# Fitting an antibody Fv to the helical surface of MntR

The site on MntR, a bacterial transcriptional regulator, posed a problem of mixed chemistry. Its helices presented acidic side chains interspersed with amides, basic groups and hydrophobic patches. A binder had to cover the nonpolar surface while compensating the polar groups for the water it displaced.

Target sequence: MENLSLSASMEDYLEAIFHIVAEKRVARGKDIAASLRVHKSSVTAALRNLAENKLINYAPYDVVTLTPQGAALAQDVVWRHEALLNFFVQVLTIEEHLAEEVACRMEHALPRLIGDRLILFCDFLEVCPLTGKKWILGFQHFCNGDLTQKNCEHCLSLCLEDVTKNGLEVG

Starting Fv: VH: QVQLVQSGAEVKKPGASVKVSCKASGRNFTNSRINWVRQAPGQGLEWMGDINRTGKYRQYDKKFQGRVTMTRDTSISTAYMELSRLRSDDTAVYYCARLHSRSRYGSGLDVWGQGTTVTVSS VL: DIQMTQSPSFLSASVGDRVTITCRASQGIEEYLAWYQQKPEKAPKRLIYAASKLQSGVPSRFSGSGSGTEFTLTISSLQPEDFATYYCQQTFYFAGTFGQGTKLEIK

Here is the predicted structure of the unmutated complex.
Amino acid sequence: MENLSLSASMEDYLEAIFHIVAEKRVARGKDIAASLRVHKSSVTAALRNLAENKLINYAPYDVVTLTPQGAALAQDVVWRHEALLNFFVQVLTIEEHLAEEVACRMEHALPRLIGDRLILFCDFLEVCPLTGKKWILGFQHFCNGDLTQKNCEHCLSLCLEDVTKNGLEVG
Amino acid sequence: QVQLVQSGAEVKKPGASVKVSCKASGRNFTNSRINWVRQAPGQGLEWMGDINRTGKYRQYDKKFQGRVTMTRDTSISTAYMELSRLRSDDTAVYYCARLHSRSRYGSGLDVWGQGTTVTVSS
Amino acid sequence: DIQMTQSPSFLSASVGDRVTITCRASQGIEEYLAWYQQKPEKAPKRLIYAASKLQSGVPSRFSGSGSGTEFTLTISSLQPEDFATYYCQQTFYFAGTFGQGTKLEIK
Repeated sequence: MENLSLSASMEDYLEAIFHIVAEKRVARGKDIAASLRVHKSSVTAALRNLAENKLINYAPYDVVTLTPQGAALAQDVVWRHEALLNFFVQVLTIEEHLAEEVACRMEHALPRLIGDRLILFCDFLEVCPLTGKKWILGFQHFCNGDLTQKNCEHCLSLCLEDVTKNGLEVG
Repeated sequence: QVQLVQSGAEVKKPGASVKVSCKASGRNFTNSRINWVRQAPGQGLEWMGDINRTGKYRQYDKKFQGRVTMTRDTSISTAYMELSRLRSDDTAVYYCARLHSRSRYGSGLDVWGQGTTVTVSS
Repeated sequence: DIQMTQSPSFLSASVGDRVTITCRASQGIEEYLAWYQQKPEKAPKRLIYAASKLQSGVPSRFSGSGSGTEFTLTISSLQPEDFATYYCQQTFYFAGTFGQGTKLEIK
């Protein structure tokens, strides 16, 4: 992993540029300003900084694209966002709008090891029969205050019975 | 087990639009990014674009920029691809597929829909 | 933009032969490459991911190798059901590009 000293703000700019370019081919200062809800003067300063670091191509007529290095860094930010988003929605069952907002804020602090573990945990829940849909439903009941110790034990029993039956089923 | 089930075949005239749906079933944990890939008769696989889990972010290949719109309705686990101003060379099978990631960069498209044949003819 | 080039475009071989298909990336993608098999009128099926990891349920006669820019798919003993078209895909970047394909015909 490359040693990067980008600020959270610069990562936000790279991420915004990446998404705009991915959807519309080019990013312009006004699109970036709108996306980040910042003043155009702040955008100009950030773009100069990113260009000086060779992360963007800052062409005449306010046209912005990513260099290969800039794209790689932007994709890393997007990956961190996706790791958090998937965990919040799949595991914690957080509403998608809130999950997107919080992922945007937290992505800048996410070390690679933690992001990898978030992804692997989501994969684990997909493949392990004991931790599937019923386990997540039990967690939702717990959050709502509906789950007691007896209900938790019962839910676990049902999950174990499903695994045993599915594992013994021959198709 | 995750399955992607696509809408049925379509016959369209040049200039029209087509909207293909892709519904995920099985497990909620498997919807990350949905990709769209097409294949013209006798031709190879052509990546068209993708859309993230919530539908907030889209990416389009430059060949389809301006003609393609990808959306999703997460409440019914369904993604959509709409291609406008159809031409005869848009005749193809259109696939949706799930991007599976066991690492930061991804492991490829592990679950594919059955494909939707779109025929564009006069 | 990463270009993926497969060779050969067509391959004819007999049952029992060892077959090798190659895929070259225009820039380094580490081990992030997937291989797919597509039979006529069917959706593609992933065979290999991360260059060398075999998808569950895929016969052990299939193997993958390589890193950086050069990758190979090997079928150690060709079977009649291996008649198909094979594609590589770079999975290093989100916009995963495909090779043009290799059609494998059984003599």

All structures and binding effects described here were predicted by computation, and none was measured. Binder residues carry H: for the heavy chain or L: for the light chain, target residues have no prefix, and numbering is sequential along each chain. Each candidate was compared with the parent sequence, the best design up to that point.

## Candidate 1: H:F29->Q and H:N52->K

With H:F29->Q and H:N52->K, computed binding went down sharply. H:F29 in CDR-H1 had made no stable contact, whereas H:N52 in CDR-H2 had hydrogen-bonded to E82 and E100. Lysine may have been too long for that space despite its complementary charge, but no reliable complex emerged to show this.

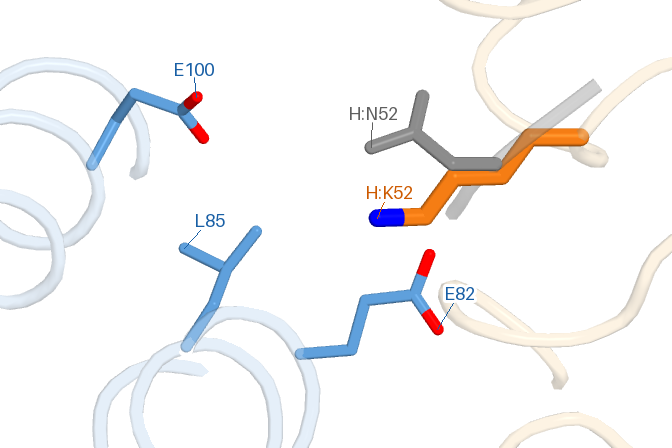
H:N52->K near E82, L85 and E100, with the old side chain gray, the new one orange and target residues blue. Each close-up shows one of several predicted models, with close polar atoms joined by dashes; the discussion ignores those that don't recur across predictions.

## Candidate 2: H:R58->W and H:R104->N

H:R58->W and H:R104->N were predicted to impair binding severely. H:R58 in CDR-H2 had formed a salt bridge with E23, and H:R104 in CDR-H3 had formed one with D76 while lying against W79. Neutral replacements could preserve neither ion pair, which may explain why the Fv could not be placed with confidence.

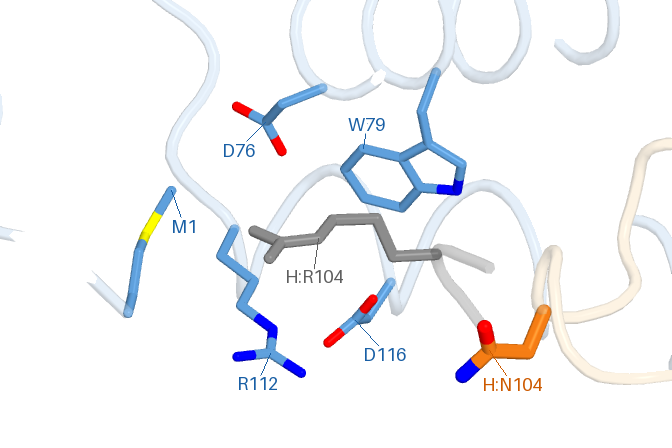
H:R104->N near D76, W79 and R112.

## Candidate 3: H:R27->H and H:N31->T

The CDR-H1 replacements H:R27->H and H:N31->T were predicted to improve binding. H:R27 had rested against E126, and the histidine met K133 instead. H:N31 had only grazed N86, and threonine made no lasting contact.

Elsewhere, H:F29 reached K133, H:R53 hydrogen-bonded to Q90, and H:R102 formed a salt bridge with D123, so the benefit may have been partly indirect. This candidate became the parent sequence.

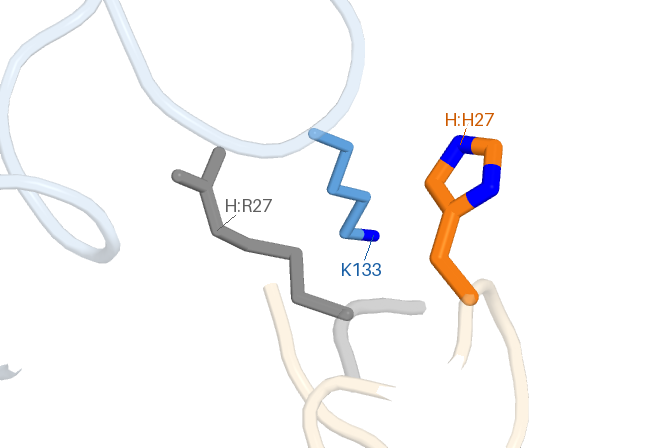
H:R27->H beside K133.

## Candidate 4: H:H27->Y and L:Y93->L

After H:H27->Y and L:Y93->L, computed binding went down. In CDR-L3, leucine kept the tyrosine's contact with Q75 and added F18. However, H:Y27 lost touch with K133, as did H:F29, while H:N52 lost its bond to E100 and H:R53 left V89. These heavy-chain losses probably outweighed the added packing.

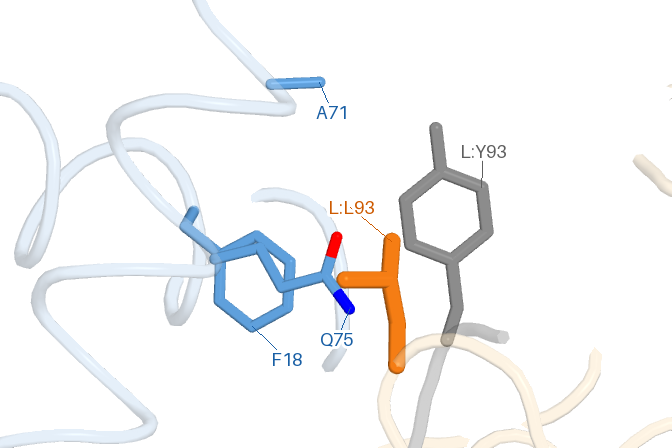
L:Y93->L among F18, A71 and Q75.

## Candidate 5: H:S103->F and H:R104->L

H:S103->F and H:R104->L in CDR-H3 caused a large fall in computed binding. H:S103 had made a backbone hydrogen bond to W79, and H:R104 had lain against W79 and R112. The new arrangement was uncertain, but adjacent hydrophobic side chains may have disturbed how the loop sat on W79.

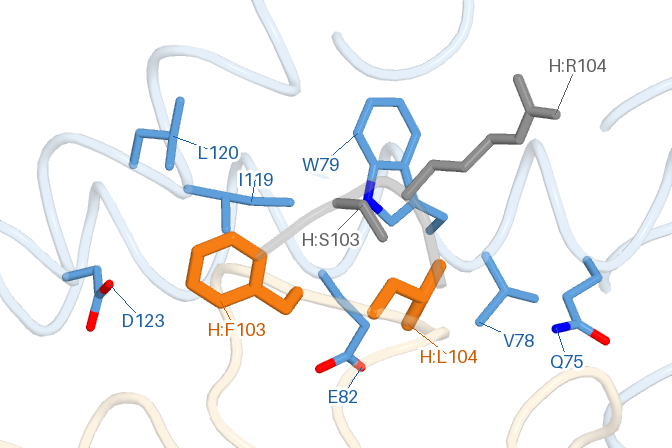
H:S103->F and H:R104->L near V78, W79, I119 and L120.

## Candidate 6: H:F29->D and H:N52->K

Combining H:F29->D with H:N52->K was predicted to impair binding greatly. In this parent sequence, H:F29 touched Q90, G132 and K133, and H:N52 hydrogen-bonded to E100. Both new charges looked complementary, yet no dependable pose resulted. Ring packing and hydrogen-bond geometry may have mattered more than charge.

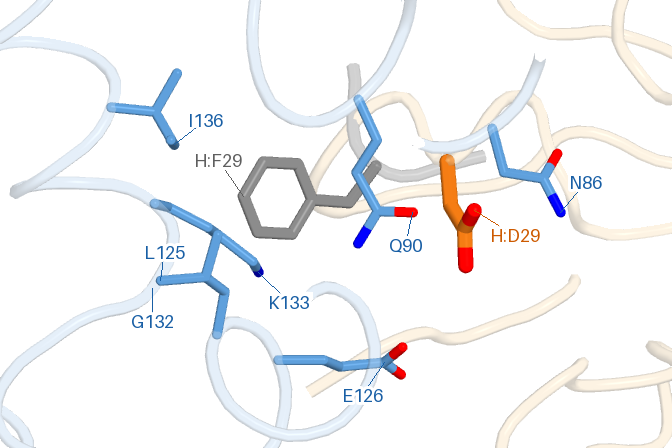
H:F29->D near Q90, E126, G132 and K133.

## Candidate 7: H:H100->R and L:F94->L

With H:H100->R and L:F94->L, computed binding dropped steeply. H:H100 in CDR-H3 had hydrogen-bonded to D123, and L:F94 in CDR-L3 had covered V78 and W79. Arginine's greater length or leucine's smaller surface could have spoiled the fit, but the model was too uncertain to tell.

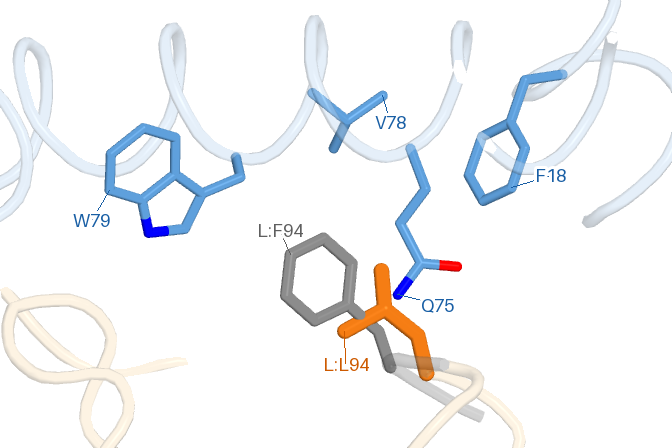
L:F94->L near F18, Q75, V78 and W79.

## Candidate 8: H:R104->S and L:F92->L

H:R104->S and L:F92->L sent computed binding far down. Serine kept the contacts with W79 and R112, removed a positive charge beside R112, and hydrogen-bonded to D76 and R112. In CDR-L3, L:L92 traded a backbone bond to Q75 for packing against P68, A71 and A72.

The Fv shifted, however, taking H:H27 and H:F29 off K133 and breaking the bond from H:N52 to E100. Attractive local chemistry apparently could not repay those distant losses.

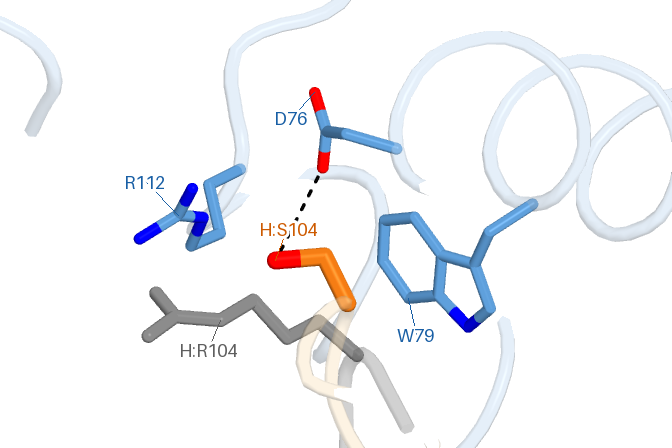
H:R104->S beside D76, W79 and R112.

## Candidate 9: H:H100->P and L:Y93->I

The pair H:H100->P and L:Y93->I was predicted to impair binding. Proline had no donor to maintain the histidine's hydrogen bond to D123, and isoleucine only brushed Q75, where tyrosine had packed. H:H27 and H:F29 also left K133, so several losses may have contributed.

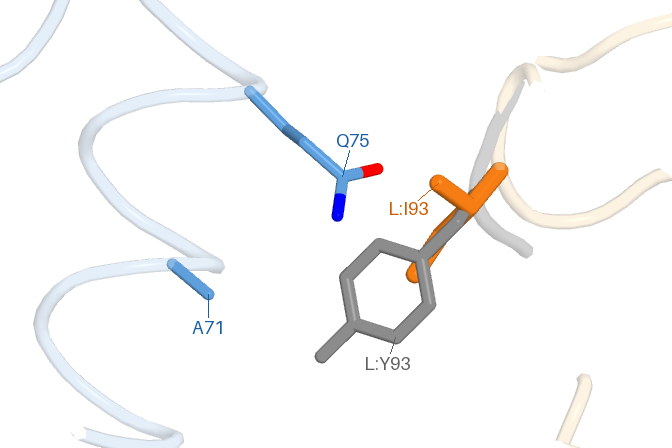
L:Y93->I beside A71 and Q75.

## Candidate 10: H:Y57->T and H:Y105->H

Following H:Y57->T and H:Y105->H, computed binding went down by a wide margin. H:Y57 in CDR-H2 had leaned on the target's H19, and H:Y105 in CDR-H3 on Q75. The smaller replacements may have left those surfaces uncovered, although their positions could not be modelled reliably.

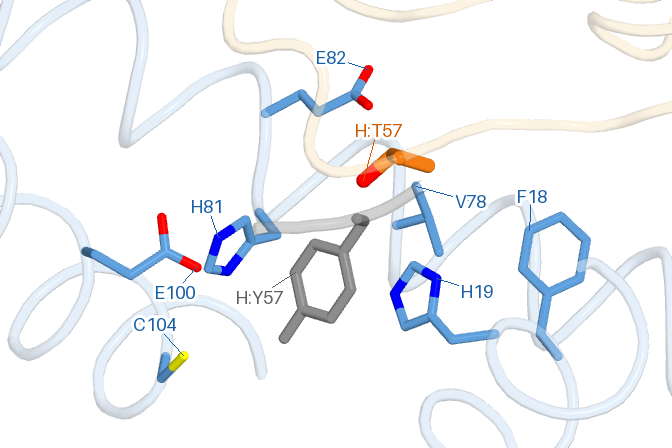
H:Y57->T near target residues F18, H19 and H81.

## Candidate 11: H:R104->Y and L:F94->Y

H:R104->Y with L:F94->Y was predicted to weaken binding severely. A rigid ring replaced the flexible arginine beside W79 and R112, and a hydroxyl was added to the ring that had covered V78 and W79. Crowding or burial of that hydroxyl was plausible, but there was no trustworthy pose to check.

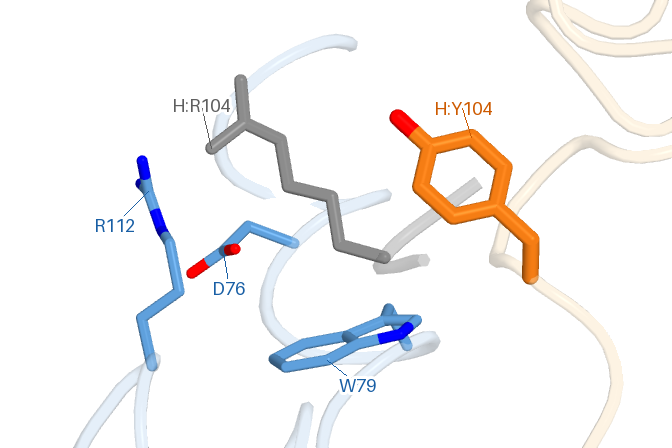
H:R104->Y near D76, W79 and R112.

## Candidate 12: H:R33->K and H:S103->G

With H:R33->K and H:S103->G, computed binding fell heavily. H:R33 in CDR-H1 had formed a salt bridge with E82, and lysine kept the charge without arginine's forked hydrogen-bonding group. Glycine may also have loosened the backbone that had bonded to W79. The complex was too ill-defined to confirm either explanation.

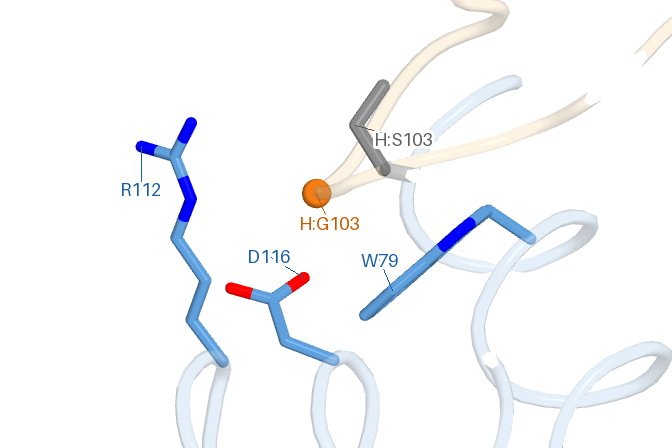
H:S103->G near W79, R112 and D116.

## Candidate 13: H:R53->I and H:R102->M

With H:R53->I and H:R102->M, computed binding went up. In CDR-H2, H:R53 had hydrogen-bonded to N86 and Q90 and touched V89, whereas isoleucine nestled against L85, N86 and V89. In CDR-H3, methionine gave up the D123 salt bridge for packing against E82, N86 and I119 and a backbone hydrogen bond to W79.

As the Fv shifted, H:F29 reached L125, H:N52 bonded to E82, and framework residue H:Q65 bonded to the V21 backbone, although H:H27 left K133. Covering nonpolar helix surface was apparently worth more than the lost polar contacts. Both replacements entered the parent sequence.

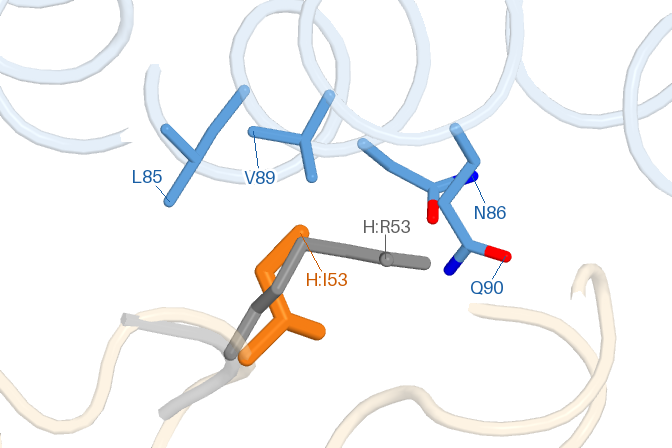
H:R53->I among L85, N86, V89 and Q90.

## Candidate 14: H:N28->T and H:T54->K

H:N28->T and H:T54->K were predicted to impair binding greatly. In CDR-H1, H:T28 exchanged contact with K133 for a hydrogen bond to E126. In CDR-H2, H:T54 had fitted against L85, E96 and E100 and hydrogen-bonded to E100, while lysine merely skimmed N86, Q90 and E96. H:N52 lost its E100 bond, H:K56 its E100 packing and H:I53 its V89 contact, suggesting that lysine had unseated the loop.

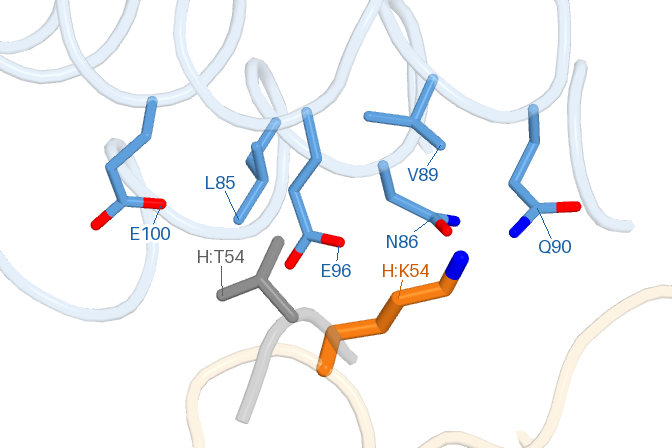
H:T54->K near L85, E96 and E100.

## Candidate 15: H:R104->D and L:Y93->S

H:R104->D and L:Y93->S lowered computed binding. Aspartate removed the like-charge pairing with R112 but scarcely reached that residue. Serine only grazed Q75, where tyrosine had covered Q75, D76 and W79. Neighboring CDR-L3 residues gained contacts, but H:I53 lost its packing against V89 and H:R58 against E23. Relieving the repulsion seemingly did not offset the lost surface.

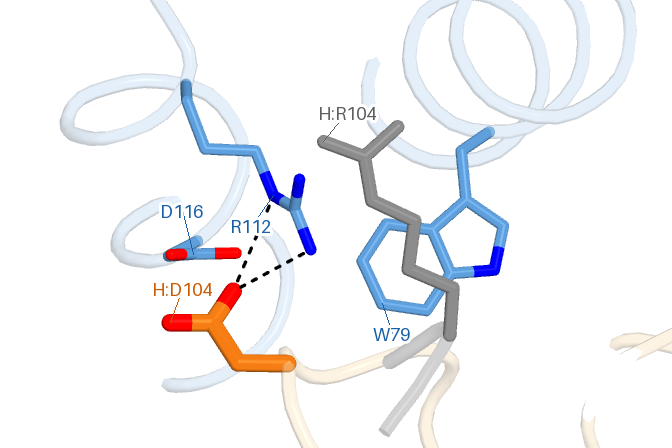
H:R104->D near W79, R112 and D116.

## Candidate 16: H:S32->N and L:Y93->H

H:S32->N and L:Y93->H were predicted to improve binding. In CDR-H1, serine had hardly reached N86 and Q90, and the longer asparagine hydrogen-bonded to N86. L:H93 gave up the tyrosine's contacts with D76 and W79 but stayed against Q75 and hydrogen-bonded to it.

H:N28 also met L137, and H:T30 gained V89 packing and a backbone bond to Q90. Together these gains probably outweighed the loss of H:Q65's bond to V21 and H:H100's contact with E126. Both replacements were kept.

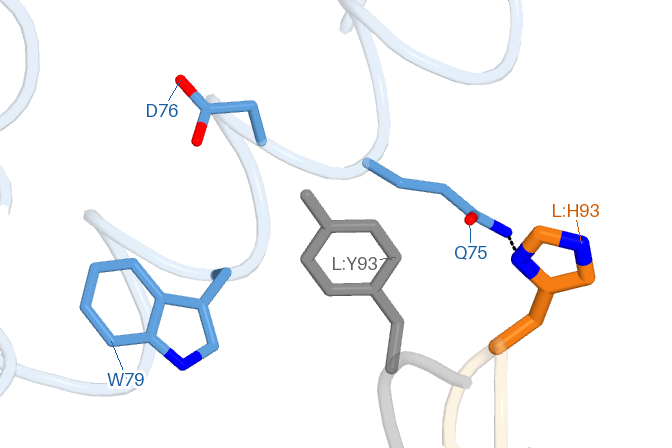
L:Y93->H beside Q75, D76 and W79.

## The resulting design and what MntR favored

Candidate 16 was the best design overall, with computed binding far above that of the start. It carried H:R27->H, H:N31->T, H:S32->N, H:R53->I, H:R102->M and L:Y93->H.

Final Fv: VH: QVQLVQSGAEVKKPGASVKVSCKASGHNFTTNRINWVRQAPGQGLEWMGDINITGKYRQYDKKFQGRVTMTRDTSISTAYMELSRLRSDDTAVYYCARLHSMSRYGSGLDVWGQGTTVTVSS VL: DIQMTQSPSFLSASVGDRVTITCRASQGIEEYLAWYQQKPEKAPKRLIYAASKLQSGVPSRFSGSGSGTEFTLTISSLQPEDFATYYCQQTFHFAGTFGQGTKLEIK

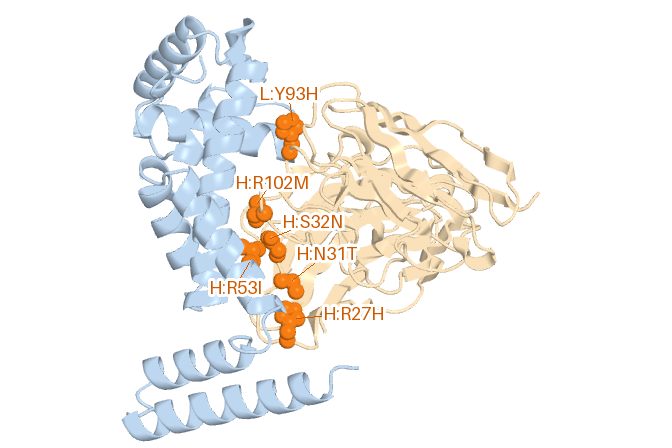
The final complex, with MntR pale blue, the Fv pale orange and side chains that differ from the start as orange spheres.

The predictions favored closely fitted partners for the target's acids: arginines at H:R33, H:R58 and H:R98 for E82, E23 and E126, respectively, and short hydrogen-bonding side chains at H:N52 and H:T54 around E100. The amides N86 and Q75 suited polar H:N32 and L:H93.

Between these groups, the models preferred aliphatic H:I53 over L85 and V89, and H:M102 against I119. Rings covered other surfaces, with H:H27 and H:F29 on K133, H:Y57 on the target's H19, and L:F94 on V78 and W79.

Because replacements came in pairs, preferences at single positions remained inferences. Within that limit, the predictions argued against putting lysine at H:N52 or H:T54 simply because acids lay nearby, against exchanging the contacting rings for aliphatic or small polar groups, and against altering H:S103 or H:R104. Despite the nearby charge of R112, every candidate that replaced H:R104 lost computed binding.